Designing a minibinder against a PhyH family dioxygenase

The surface this binder covered was a patch of helix, loop and strand, where greasy side chains lay alongside charged ones. It belonged to an ectoine hydroxylase-related dioxygenase of the phytanoyl-CoA dioxygenase (PhyH) family.

Target sequence: MADANKANLTAEQVDRYHEQGFLALESFISADEVQRMRAIYDRLFADRAGRSAGDQFDLAGADEDDSAARLPQILKPSQYAPELLRSETVARVLAVLAALLGPTATMGGDHAINKPPRHGAETPWHQDEAYWDPAYTYRSLSIWIPLQEATVDNGCMQFVPGSHRGEVLPHRPIGGDPRVHGLEVVPGTIDVSAAVACPLPPGGATIHTNRTVHYASANHSDDHRRAYIVGGGTPREPVAVPREYPWRAGQQTTARAQRAQAATRTEG

Starting minibinder, 83 residues: GDEEIIDYFPTSEDADKALTLDELVDKSIAFLAARGEDSSDEAKEELRELLEYYIDKYGLSNPDGLVPPNAQPYIFLFALDER

The two are predicted to dock like this:
Amino acid sequence: MADANKANLTAEQVDRYHEQGFLALESFISADEVQRMRAIYDRLFADRAGRSAGDQFDLAGADEDDSAARLPQILKPSQYAPELLRSETVARVLAVLAALLGPTATMGGDHAINKPPRHGAETPWHQDEAYWDPAYTYRSLSIWIPLQEATVDNGCMQFVPGSHRGEVLPHRPIGGDPRVHGLEVVPGTIDVSAAVACPLPPGGATIHTNRTVHYASANHSDDHRRAYIVGGGTPREPVAVPREYPWRAGQQTTARAQRAQAATRTEG
Amino acid sequence: GDEEIIDYFPTSEDADKALTLDELVDKSIAFLAARGEDSSDEAKEELRELLEYYIDKYGLSNPDGLVPPNAQPYIFLFALDER
Repeated sequence: MADANKANLTAEQVDRYHEQGFLALESFISADEVQRMRAIYDRLFADRAGRSAGDQFDLAGADEDDSAARLPQILKPSQYAPELLRSETVARVLAVLAALLGPTATMGGDHAINKPPRHGAETPWHQDEAYWDPAYTYRSLSIWIPLQEATVDNGCMQFVPGSHRGEVLPHRPIGGDPRVHGLEVVPGTIDVSAAVACPLPPGGATIHTNRTVHYASANHSDDHRRAYIVGGGTPREPVAVPREYPWRAGQQTTARAQRAQAATRTEG
Repeated sequence: GDEEIIDYFPTSEDADKALTLDELVDKSIAFLAARGEDSSDEAKEELRELLEYYIDKYGLSNPDGLVPPNAQPYIFLFALDER
């Protein structure tokens, strides 16, 4: 088990993380870092960074035109603004990875999710691993950092304790719409009555495993709900007999996936 | 770019190897030398000062003073941004 003192995590926090599959930290990055990241984050969304490459899209909608997105996100925003991760945030992330997954755990990809005022869509119950290649096993985590106060009303994270010990559940496109890139657990396949909401001040963090079932409500407030997400883990390992995630086949034909494929071909 | 630097630092074979500051400096200057970048004694000493600064600033060394493998490439990236 990683040394909790190096990450400012107590042994009790490390144990709780492994027991329940998530952790909430009241303070993760400084107020100055929050303000700096927020400015870059807002610029990237305003500039539609990565849209033509398929990196900026509506996770909860069909994303077939420039209509108002309900759950806009940017994949790998640090690709477009490396300064997002050349900061104290990286050191804090690496410390958490070392404490929870061991000293060789490295940073993975990042992404930014926004919930616009009054109509930002919920992020339905899901597991992050549902998006990933079932030919591999993973030891990874995701760190979710609100860039303003996160509340139940504006879409703080909620987790089902212990759900990380289960399998990757059946998923479908949100609402059953095959044009939608975002995934949700097929309704009725998991009991979420024990879910725990984790409201946080700006610059706090939640940490969850690749299999922890999680959710965030729609944004019912007058302000944007911004979250910056960065993950990491140890190298993935192939499984002997690959599992099947049949819902992933539809993700290769969504409008954003086709933009990403086209951008790759024009590079060649 | 950043991926080239991250790939240069420890492989799975060296995954557990924490480095002294001197070893981190030597590894970082070797990267620059291999790319034809300034690797003079003066450049090396400037790099040492920057690496040490970011290690201290973000608390990226173990209690024994060694730099853990997952922090090594990022400390180097921070130093490169500065120069």

Every structure and outcome here was computed, so each is a prediction about the interface and none is a lab measurement.

At the start, the binder's fourth helix made much of the contact. Its N70 hydrogen bonded to the backbone of target L94 and A105, Y74 lay against target V90, L94 and M107, and F78 rested on target R86 and V90. Binder D2 and D81 formed salt bridges with R86, while Y58, on the third helix, met target S87, E88 and A91. In each round, a script altered the running best and the variant was compared against it.

Round 1. For the F78M variant, the interface with the target was predicted to bind worse. The phenylalanine on the fourth helix had packed against target R86 and V90, but with methionine the binder could not be placed reliably. At this stage, a flexible chain was apparently a poor substitute for the rigid ring. The starting design remained the running best.

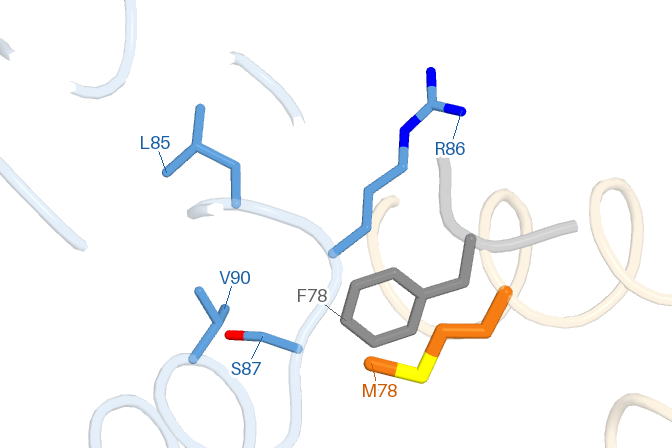
F78M beside target L85, R86, S87 and V90, with the old side chain in gray, the new one in orange and target residues in blue. In every panel, a dashed line is a polar contact in that particular model; the text counts only contacts that most of the models share.

Round 2. D81W left the binder's modelled hold on the target looser. The aspartate, further along the fourth helix, had both leaned on target R86 and paired with its charge. Tryptophan removed that charge and added a bulky ring, which may have been hard to accommodate. No dependable binding arrangement emerged, and D81 stayed.

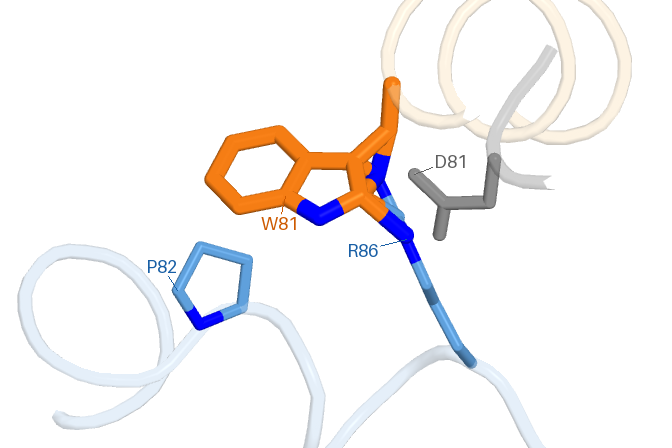
D81W near target P82 and R86.

Round 3. So here was the deal with P10R: it was predicted to bind the target better. The proline in the first helix had made no lasting contact with the target, whereas the arginine lay against target P235. Its length plausibly let it reach a surface that proline could not. P10R became part of the running best.

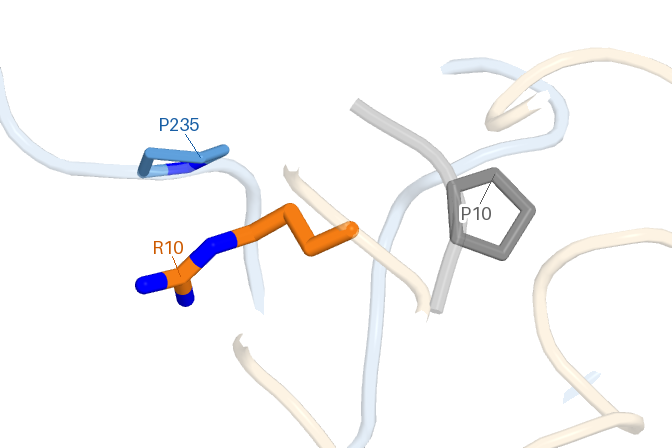
P10R with target P235, the old binder overlaid on the new pose.

Round 4. With Y74S, the computed interface bound far worse. In the running best, this fourth-helix tyrosine packed against target L94 and M107 and hydrogen bonded to the M107 backbone. Serine keeps a hydroxyl but has neither the ring nor the reach, and the variant had no trustworthy position on the target. Leaving that greasy patch uncovered was a likely cause, and the replacement was dropped.

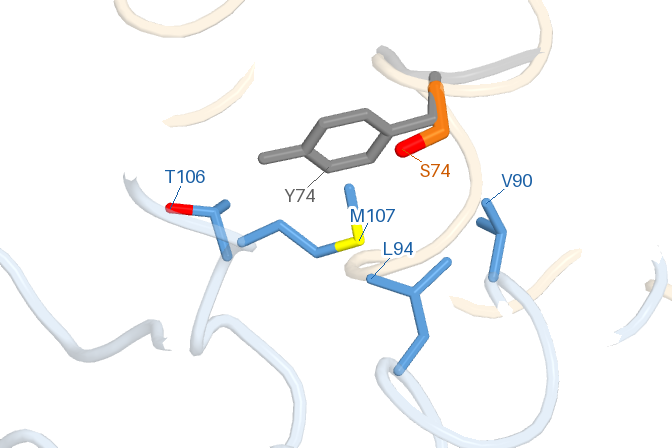
Y74S with target V90, L94, T106 and M107, the variant overlaid on the earlier design's pose.

Round 5. R10E loosened the predicted hold relative to the running best. The arginine's contact with target P235 disappeared, and the glutamate only grazed target T106. Elsewhere, binder N70 lost its hydrogen bond to the backbone of target L94. Glutamate is shorter and opposite in charge, and either difference could have mattered. R10 was kept.

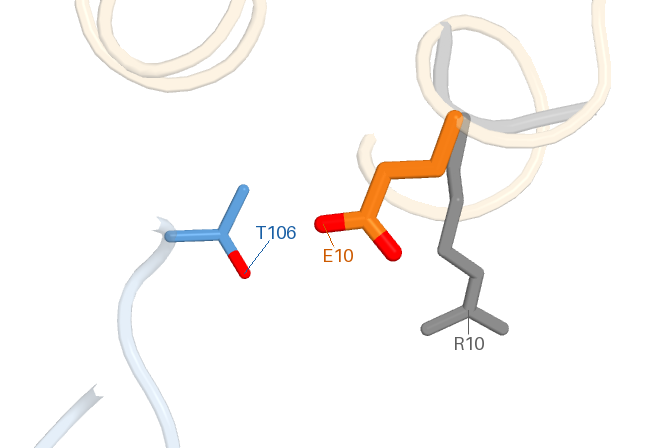
R10E with target T106, the old binder overlaid on the new pose.

Round 6. The story with Y58K was that it was expected to bind the target far worse. From the third helix, the tyrosine had spread across target R86, S87 and E88 and hydrogen bonded to the R86 backbone. Lysine might seem a natural partner for E88, yet it formed no persistent contact at all. The broad aromatic face seemed more useful here than a positive charge, and Y58 stayed.

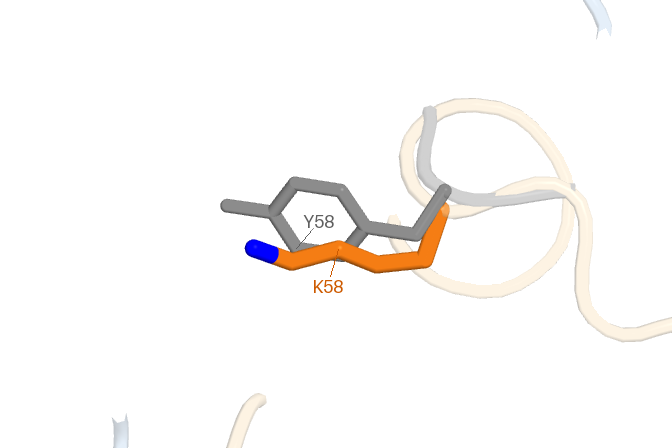
Y58K, the old binder overlaid on the new pose, with no target residue close enough to be drawn.

Round 7. For the D81L variant, the interface was predicted to bind about the same. Leucine gave up the salt bridge with target R86 but still packed against that residue, whose long stem offers some greasy surface. This suggested that the charge was dispensable, and that tryptophan's trouble in round 2 had more to do with size or shape. The running best kept its aspartate.

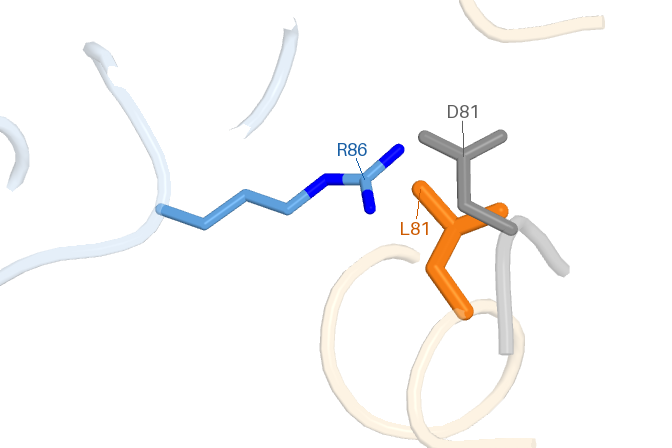
D81L beside target R86.

Round 8. Y74L left the modelled hold far looser than that of the running best. Leucine is greasy, but it could not reproduce the tyrosine's flat ring against target L94 and M107 or its hydrogen bond to the M107 backbone. As with serine, no convincing pose was found. Neither a small hydroxyl nor a greasy chain alone seemed to be enough, so Y74 was retained.

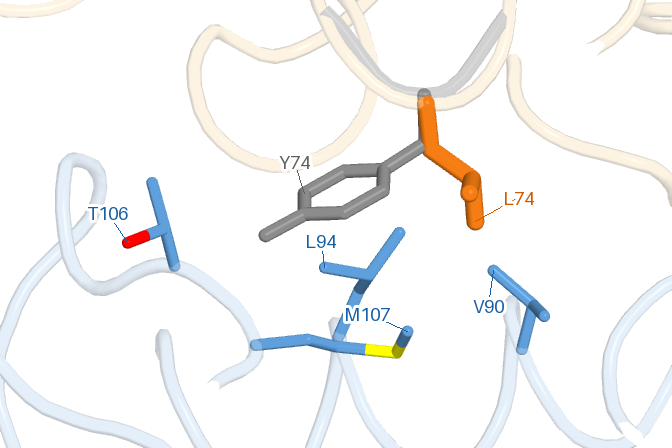
Y74L with target V90, L94, T106 and M107, the variant overlaid on the earlier design's pose.

Round 9. Here was the deal with F78M, now made on the design carrying R10: it was predicted to bind better. Methionine kept the phenylalanine's contact with target R86 but not the one with V90, and binder P69 came off target P103. Meanwhile, binder E3 gained a salt bridge with target K76, and binder R10 settled against target T106 and hydrogen bonded to the M107 backbone. Only P10R separated this variant from the one in round 1, so the methionine's value depended on the arginine, perhaps because it let the binder shift to seat R10 better. F78M was carried forward.

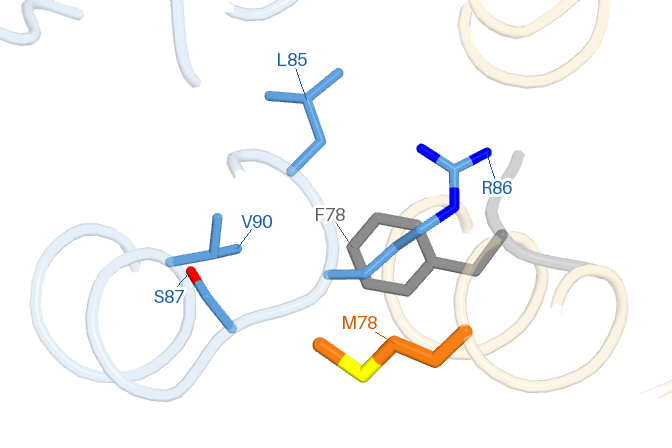
F78M beside target L85, R86, S87 and V90.

Round 10. For R10K/D56N/P69A, the computed interface bound worse. The arginine had packed on target T106 and hydrogen bonded to both T106 and the M107 backbone, while lysine held on to nothing despite sharing its charge. Alanine lost the light touch that P69, on the fourth helix, had on target P103 and T104. Position 56, on the third helix, had no stable contact either way. Binder D16 also slipped off target T104, and N70 lost its bond to the target's L94 backbone. Losing arginine's branched, hydrogen-bonding tip was a reasonable suspect, but the replacements were not tested separately, and none was kept.

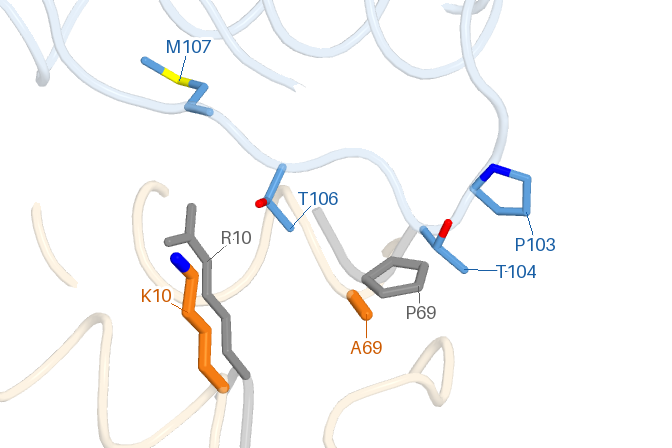
R10K and P69A with target P103, T104, T106 and M107.

Round 11. N70H made the predicted hold looser. Histidine still lay against target L94, but the asparagine's hydrogen bonds to the backbone of L94 and A105 were gone. A compact amide can both donate and accept such bonds, and the ring probably could not match its geometry. Although binder M78 picked up target V90, binder E3, D16 and Y74 lost their respective contacts with target K76, T104 and L94. N70 stayed.

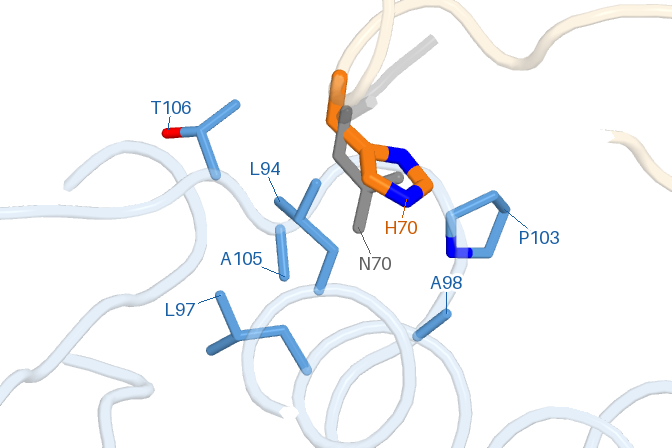
N70H among target L94, L97, A98, P103, A105 and T106.

Round 12. As for P68L, that variant was expected to bind the target better. The proline, in the loop just before the fourth helix, had no regular partner on the target, while leucine reached target A98. Nearby, binder P69 packed on target P103 and binder A71 on target L94, though Y58 let go of target S87. The leucine appeared to extend the greasy contact along the target's helix, and it joined the running best.

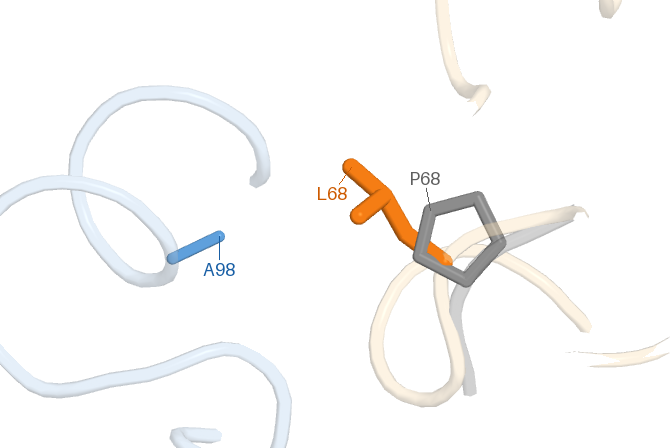
P68L beside target A98.

Round 13. For Y58Q/N70F/M78K, the interface was predicted to bind far worse, and the binder had no reliable placement. Y58 had covered target E88 and A91, N70 had hydrogen bonded to the target backbone at L94, P103 and A105, and M78 had lain against target R86 and A91. The replacements removed an aromatic face, exchanged an amide for a ring that cannot make its hydrogen bonds, and put a positive charge where it could meet R86. Any of these could have hurt, and all were discarded.

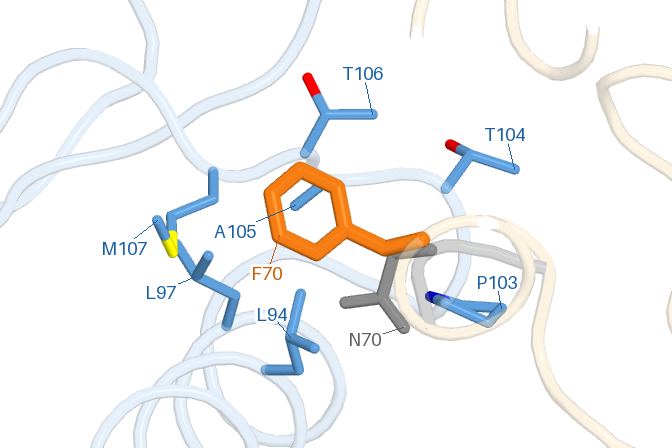
N70F with target L94, L97, P103, T104, A105, T106 and M107, the variant overlaid on the earlier design's pose.

Round 14. M78Q left the computed hold looser than that of the running best. Where methionine had packed against target R86 and A91, glutamine merely brushed R86 and S87. Binder L60 gained a contact with target A95, evidently without making up the difference. The two side chains are similar in length, so the polar tip was the likely problem. M78 was kept.

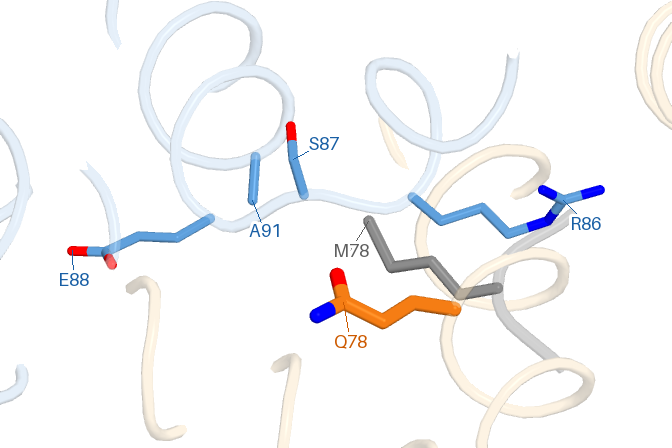
M78Q with target R86, S87, E88 and A91.

Round 15. So here was the deal with D16N/L24F/L51Q: it was predicted to bind better, and it became the running best. In the loop after the first helix, asparagine rested on target T104 just as aspartate had. Positions 24 and 51, on the second and third helices, had no consistent target contact before or after. The contacts did not explain the gain, and no single replacement could be credited.

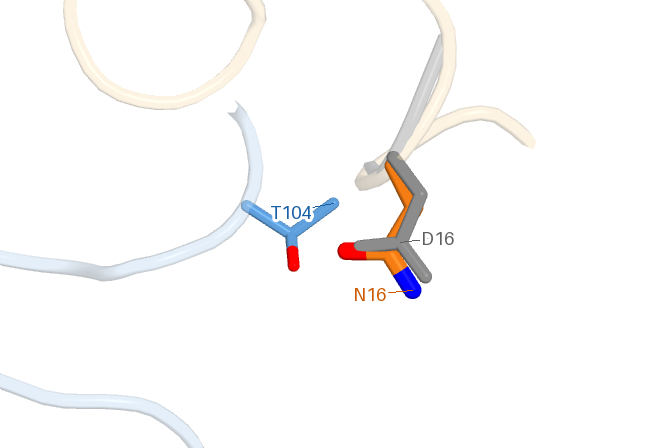
D16N beside target T104.

That design was the best overall, carrying P10R/D16N/L24F/L51Q/P68L/F78M. Its interface was modelled with confidence, and it was predicted to bind far better than the start.

Final sequence: GDEEIIDYFRTSEDANKALTLDEFVDKSIAFLAARGEDSSDEAKEELRELQEYYIDKYGLSNPDGLVLPNAQPYIFLMALDER

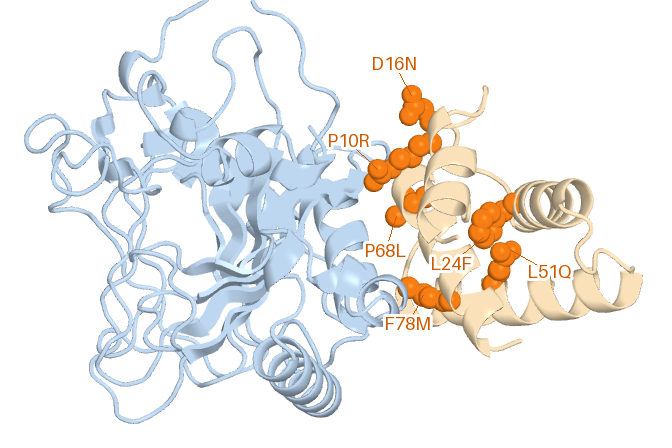
The whole final complex, with the target in pale blue, the binder in pale orange and side chains that differ from the start as orange spheres.

So what did this target want? The predictions favored an interface built around the binder's fourth helix, with tyrosine at 74 covering target L85, V90, L94 and M107, and asparagine at 70 hydrogen bonding to the target backbone. They also favored a second tyrosine at binder position 58 against target E88 and A91, arginine at 10 reaching target T106 and M107, and leucine at 68 on target A98. Position 78 suited a nonpolar side chain beside target R86, with methionine beating phenylalanine only once R10 was present. Position 81 accepted either aspartate or leucine against that same arginine.

The predictions argued against shrinking Y74, putting lysine at 58 or histidine at 70, reversing the charge at 10, making 78 polar, or placing a ring as large as tryptophan at 81.